The starting design was a nanobody that had no settled way of sitting on its target, a SmpA/OmlA domain-containing lipoprotein from Bacillales. All structures and effects described here came from calculation, and none was measured in an experiment.

Target sequence: MKAWVKLLFTLVLVFSLTACDKAFDGEKWSENPEERGSMMGSLQKKHELKGMTEDEIVELLGEPSSKQEEEEERQFVYYLGRASLGVDDSLLRLYFSEDGIVESYRITND

Starting nanobody: DVQLQESGGGLVQAGGSLRLSCAASGSVSSLKAMGWWRQAPGKEREFVARIDRSGKTILADSVKGRFTISIDSAENTLALQMNRLKPEDTAVYYCFAWLYATYWGQGTQVTVSS

The two are predicted to dock like this:
């Protein structure tokens, strides 16, 4: 294979593999769950999720994929798409305080 | 675009009071909430208080009964009345505003001497 063809293939592969954060958009978030993970960088830059109420989270991100409402572990879970190497899902977990505000959040692979 | 300007910080003795103000300007007619966070040296930023457009307030447990948050919607000015101040309240206090993105002020120092 000629060197310039290998260079073009390398450039295409690098370009295709360089993931750019997609701009967060509530409509795209709702309509394209498999691409939510790519919007997380933009989401975190635009919004301080810590301190938001449950209603504000639903307004921003829509209904969660699941909720856990036990007294000591109140959380919303959002599907972010499939983890890059496997069968696991990537998940956004939002943990709420007693006052009903997001106290912390984590991205986990399930 | 929203711009936030804090004022009213300073040095005060324990048991004293301060009133912080935050003036909002720019595209403020659609703001949904405003509030305060604080950061003490060597600690993560900590929620203090918020108020939404309906007037509903949420305060952190550590400041309930001592701090009051209010907003003058005609002047887009947020206020935090801080009473019975303790040395543990020493921090840089940041105003924030929420619409479709979070906006932050530059911060104002509050120092409570023992």

Residues are numbered sequentially along each chain, without an antibody numbering scheme. Each mutant was compared with the running best, initially the starting design.

The first mutant changed Arg50 to Gly in CDR2 and Leu99 to Phe in CDR3, and predicted binding was reduced. It traded away a long, positive side chain at one site and added an aromatic ring at the other. Neither design docked reliably, so no particular contact could be blamed.

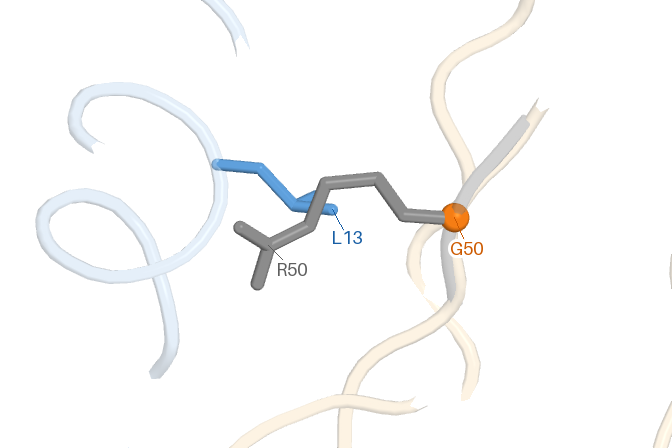
Arg50 to Gly near target Leu13, with the old binder overlaid on the new pose, the old side chain in gray, the new in orange and the target in blue. The close-ups each come from a single predicted structure, whose polar contacts are dashed; the text follows the consensus of the predictions, so the two can differ.

Changing Ile58 to His in CDR2 was predicted to weaken binding. The pose remained uncertain, though a polar ring might have served less well than a branched hydrocarbon here.

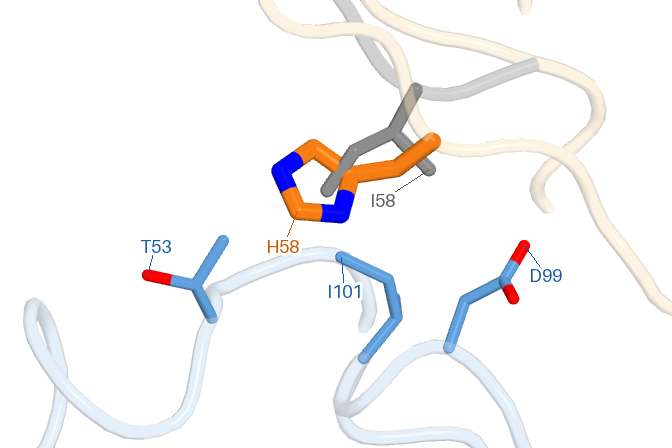
Ile58 to His, with target Thr53, Asp99 and Ile101.

With Arg50 to Asn and, in CDR3, Tyr100 to Pro, computed binding went down. This removed a positive charge and constrained the loop backbone, but there was no dependable interface from which to read either effect.

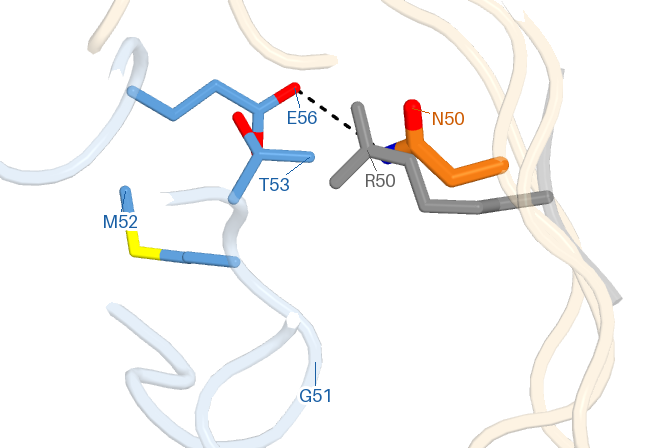
Arg50 to Asn, with target Gly51, Met52, Thr53 and Glu56.

Ile58 to Ser gave a lower predicted affinity. The placement was again unresolved, but with two polar replacements faring poorly, the position appeared to prefer a hydrophobic side chain.

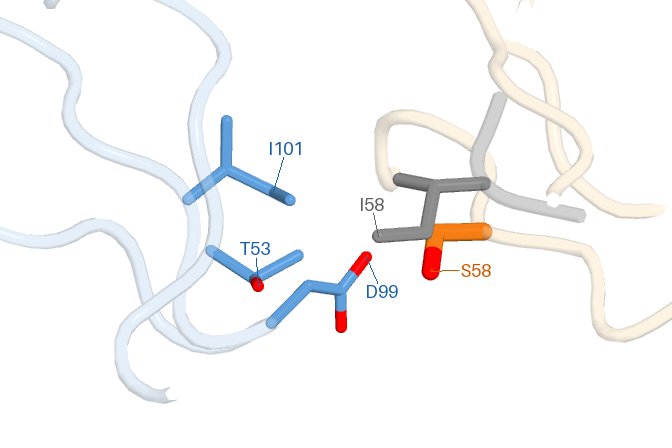
Ile58 to Ser, with target Thr53, Asp99 and Ile101.

When Leu59 to His in CDR2 was paired with Leu99 to Thr, predicted binding was essentially unchanged. Making both leucines polar did not settle the pose, and the starting design remained the running best.

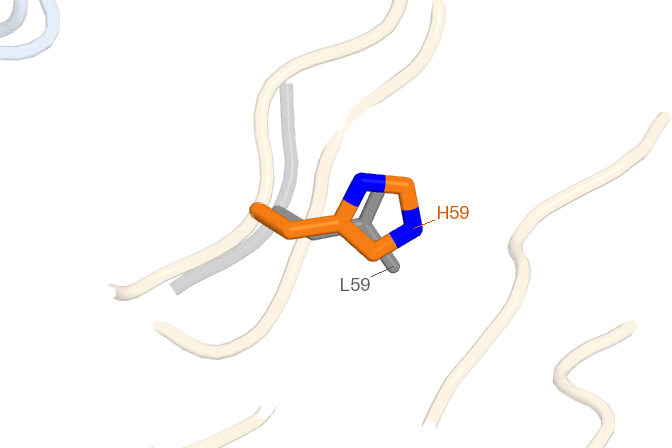
Leu59 to His, with no target residue near enough to show.

Leu59 to Met, on its own, left computed binding about where it was. The side chain stayed hydrophobic and became more flexible, and the nanobody still had no defined seat.

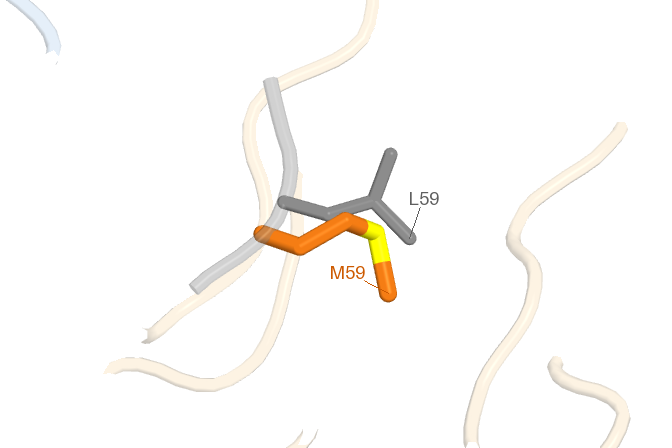
Leu59 to Met, with no target residue within drawing range.

Tyr100 to Lys made little difference to predicted affinity. Where the tyrosine had no reliable placement, the lysine grazed target His47. That marginal contact brought no clear gain, and the change was dropped.

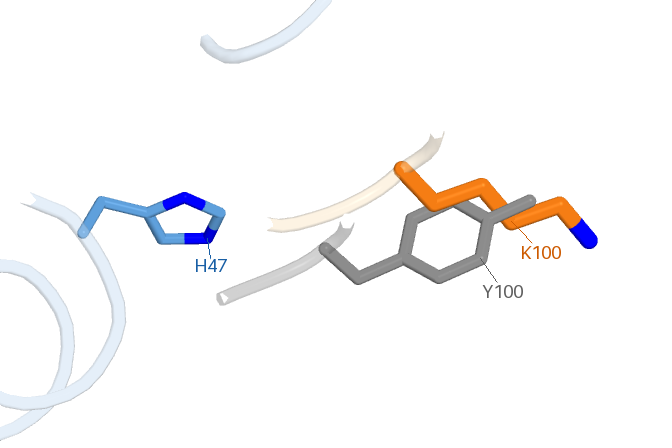
Tyr100 to Lys, with target His47.

Ala33 to Arg in CDR1, together with Arg50 to Ile, was predicted to impair binding. The pair kept the net charge while moving an arginine between loops, and the docking stayed uncertain.

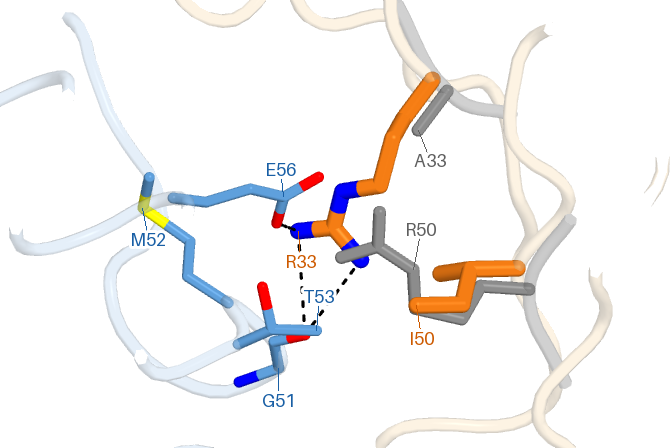
Arg50 to Ile and Ala33 to Arg, with target Gly51, Met52, Thr53 and Glu56.

For Arg50 to Lys with Thr102 to Arg in CDR3, predicted affinity was lower. No trustworthy contacts explained it. Every mutant lacking Arg50 had fallen back, even this one that kept its charge, although each carried a second change that could have been responsible.

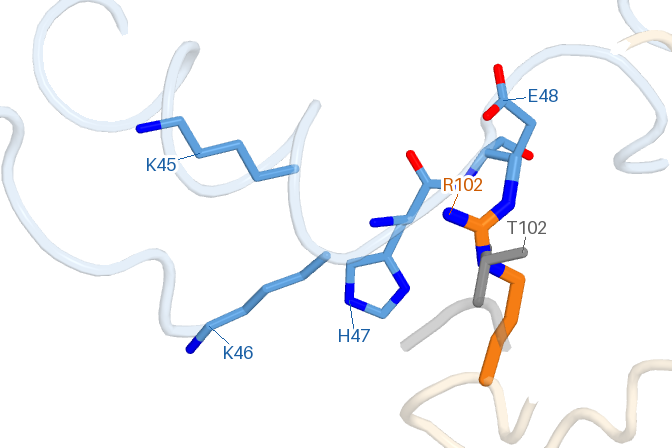
Thr102 to Arg, with target Lys45, Lys46, His47 and Glu48.

Tyr100 to Pro with Thr102 to Ser was predicted to strengthen binding greatly. The nanobody now took a defined position, with CDR3 against a target loop. Ser102 made a main-chain hydrogen bond with target Lys46, also hydrogen-bonded to the backbone of Lys46 and Glu48, and rested against His47, which Pro100 only brushed.

Serine keeps threonine's hydroxyl without its methyl group, which may have allowed a closer approach to the target backbone, while proline may have shaped the loop. Neither change was tested alone, and the proline had already appeared in a poorer mutant, so the credit belonged to the pair. This became the running best.

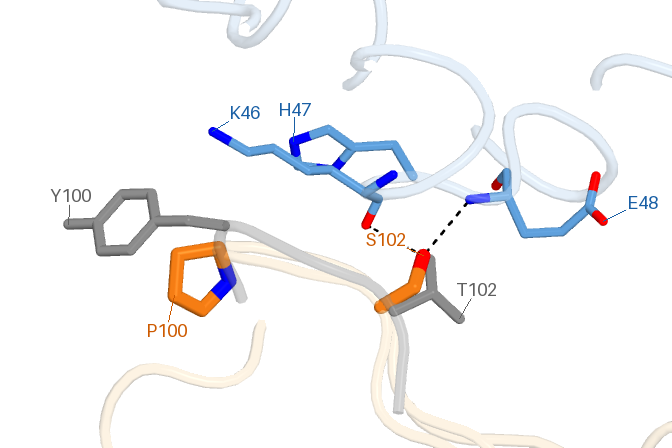
Thr102 to Ser and Tyr100 to Pro, with target Lys46, His47 and Glu48.

With Trp98 to Lys and Leu99 to Gly, both in CDR3, computed binding went down sharply. Trp98 had hydrogen-bonded to the backbone of target Glu48 and Lys50 while lying against Gly51 and Met52. Lysine still touched Met52 and found a hydrogen bond to His47, but lost the rest. Gly99 gave up the leucine's packing against target Met52 and Glu56, and the binder's Ser102 lost one of its bonds to the Lys46 backbone.

A flexible lysine cannot reproduce tryptophan's broad, rigid face, making that a likely source of the damage, though the two changes were not separated.

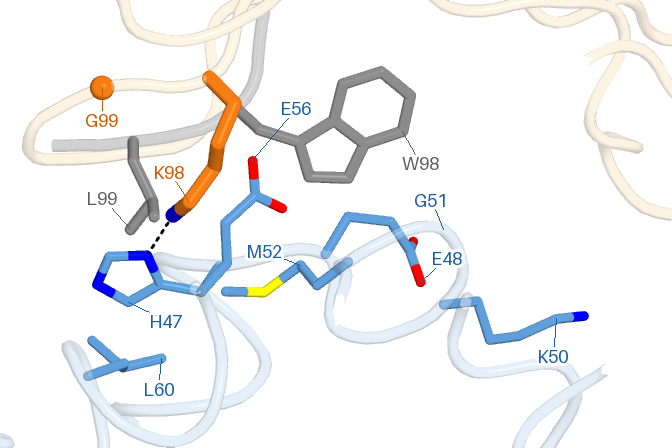
Trp98 to Lys and Leu99 to Gly, with target residues including Glu48, Lys50, Gly51, Met52 and Glu56.

Phe96 to Met, at the base of CDR3, was predicted to improve binding. Both side chains packed against target Glu48, and Ser102 actually lost a hydrogen bond to the Lys46 backbone, so the contacts did not account for the gain. Perhaps the more pliable methionine fitted better beside the glutamate. Met96 was carried forward in the new running best.

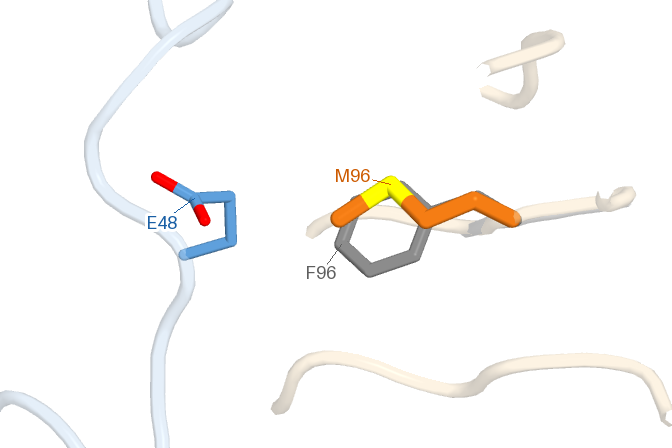
Phe96 to Met, with target Glu48.

After Leu31 to Phe in CDR1, predicted binding was reduced. Neither residue held a lasting contact with the target, so the effect was probably indirect. In CDR3, Pro100 gained packing and a backbone hydrogen bond with target His47, and Ser102 leaned on Glu48. However, Trp98 lost its bond to the backbone of target Lys50, and Leu99 came away from Met52 and Glu56.

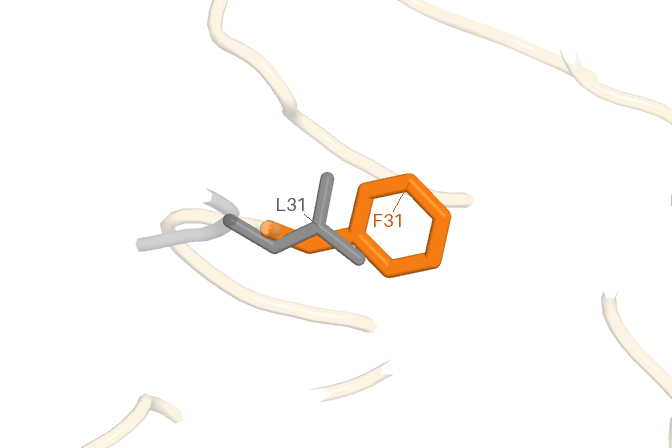
Leu31 to Phe, with no target residue close enough to appear.

Ala101 to Gly in CDR3 had no appreciable effect on computed binding. Both residues only skimmed target Lys46 and His47, suggesting that the methyl group contributed little. The running best kept its alanine.

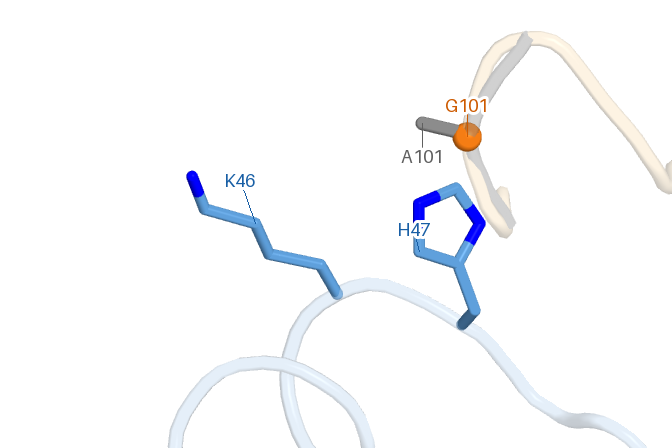
Ala101 to Gly, with target Lys46 and His47.

Ile58 to Arg was predicted to weaken binding severely. The isoleucine had packed against target Asp99 and Ile101, the latter on a strand. Arginine touched Thr53 and Ile101 and formed no salt bridge with Asp99.

The wider interface shifted too. The binder's framework gained salt bridges from Glu44 to target Lys50 and from Arg45 to target Glu48, plus a hydrogen bond from Trp37 to the Lys50 backbone. An unfavorable approach between binder Asp61 and target Asp99 also disappeared. Yet Trp98 lost its bonds to the backbone of Glu48 and Lys50, which seemed to outweigh those gains. As with histidine and serine, a polar residue appeared a poor substitute at position 58.

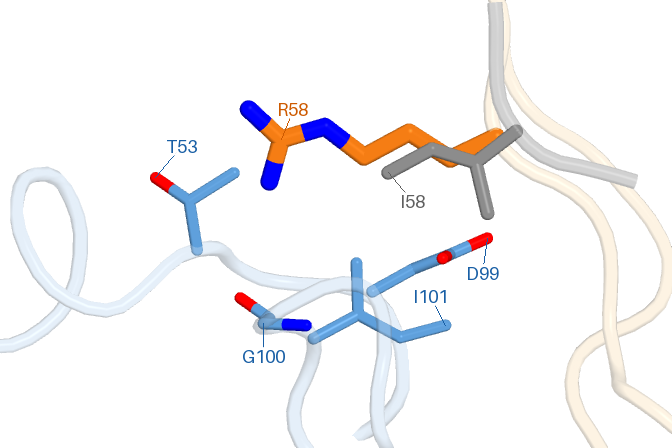
Ile58 to Arg, with target Thr53, Asp99, Gly100 and Ile101.

Combining Lys32 to Ile in CDR1 with Leu99 to Gly gave a higher predicted affinity. Lys32 had formed a salt bridge with target Glu59, whereas isoleucine packed against Glu56 on a target helix. Gly99 surrendered the leucine's contacts with Met52 and Glu56 and only glanced off His47.

Exposed salt bridges often contribute little, and Ile32 may have taken over some of the leucine's packing, though neither change was isolated. Glycine's presence here also pointed toward the loss of Trp98 as the main trouble in the earlier Gly99 mutant. Both changes were kept.

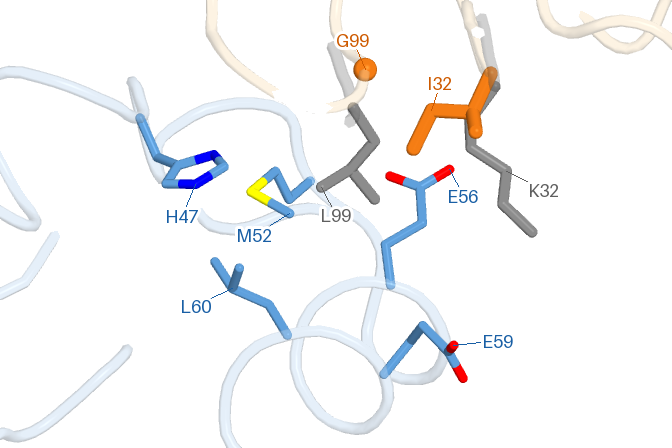
Leu99 to Gly and Lys32 to Ile, with target His47, Met52, Glu56, Glu59 and Leu60.

That mutant was the best overall, with a confidently modelled interface and far stronger predicted binding than the start. It carried Lys32 to Ile, Phe96 to Met, Leu99 to Gly, Tyr100 to Pro and Thr102 to Ser.

Final nanobody: DVQLQESGGGLVQAGGSLRLSCAASGSVSSLIAMGWWRQAPGKEREFVARIDRSGKTILADSVKGRFTISIDSAENTLALQMNRLKPEDTAVYYCMAWGPASYWGQGTQVTVSS

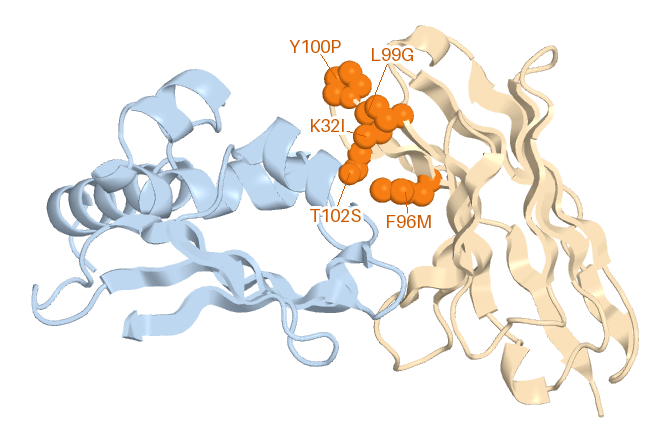
The final complex, with the target in pale blue, the binder in pale orange and the side chains that differ from the start as orange spheres.

The predictions favored a binder that gripped the exposed backbone of the target from Lys46 to Met52. They favored tryptophan at binder position 98, bonding to that backbone and covering Gly51 and Met52, and a small hydroxyl side chain at 102, paired with proline at 100. Binder Met96, along with framework Trp37 and Trp104, packed around target Glu48.

Beyond that stretch, the preferred design used Arg50 to hydrogen-bond to the backbone of target Gly51 and form a salt bridge with Glu56. It placed hydrophobic Ile32 against Glu56, with glycine at binder position 99, and Ile58 and framework Phe47 against target Ile101. Binder Lys64 paired with target Asp99, although the like charge of binder Asp61 remained close by.

The predictions argued against polar or charged residues at binder position 58, phenylalanine at 31 and, less certainly, replacing Arg50. Above all, they disfavored changes that cost Trp98 its hold on the target backbone, even when new salt bridges or hydrogen bonds appeared elsewhere.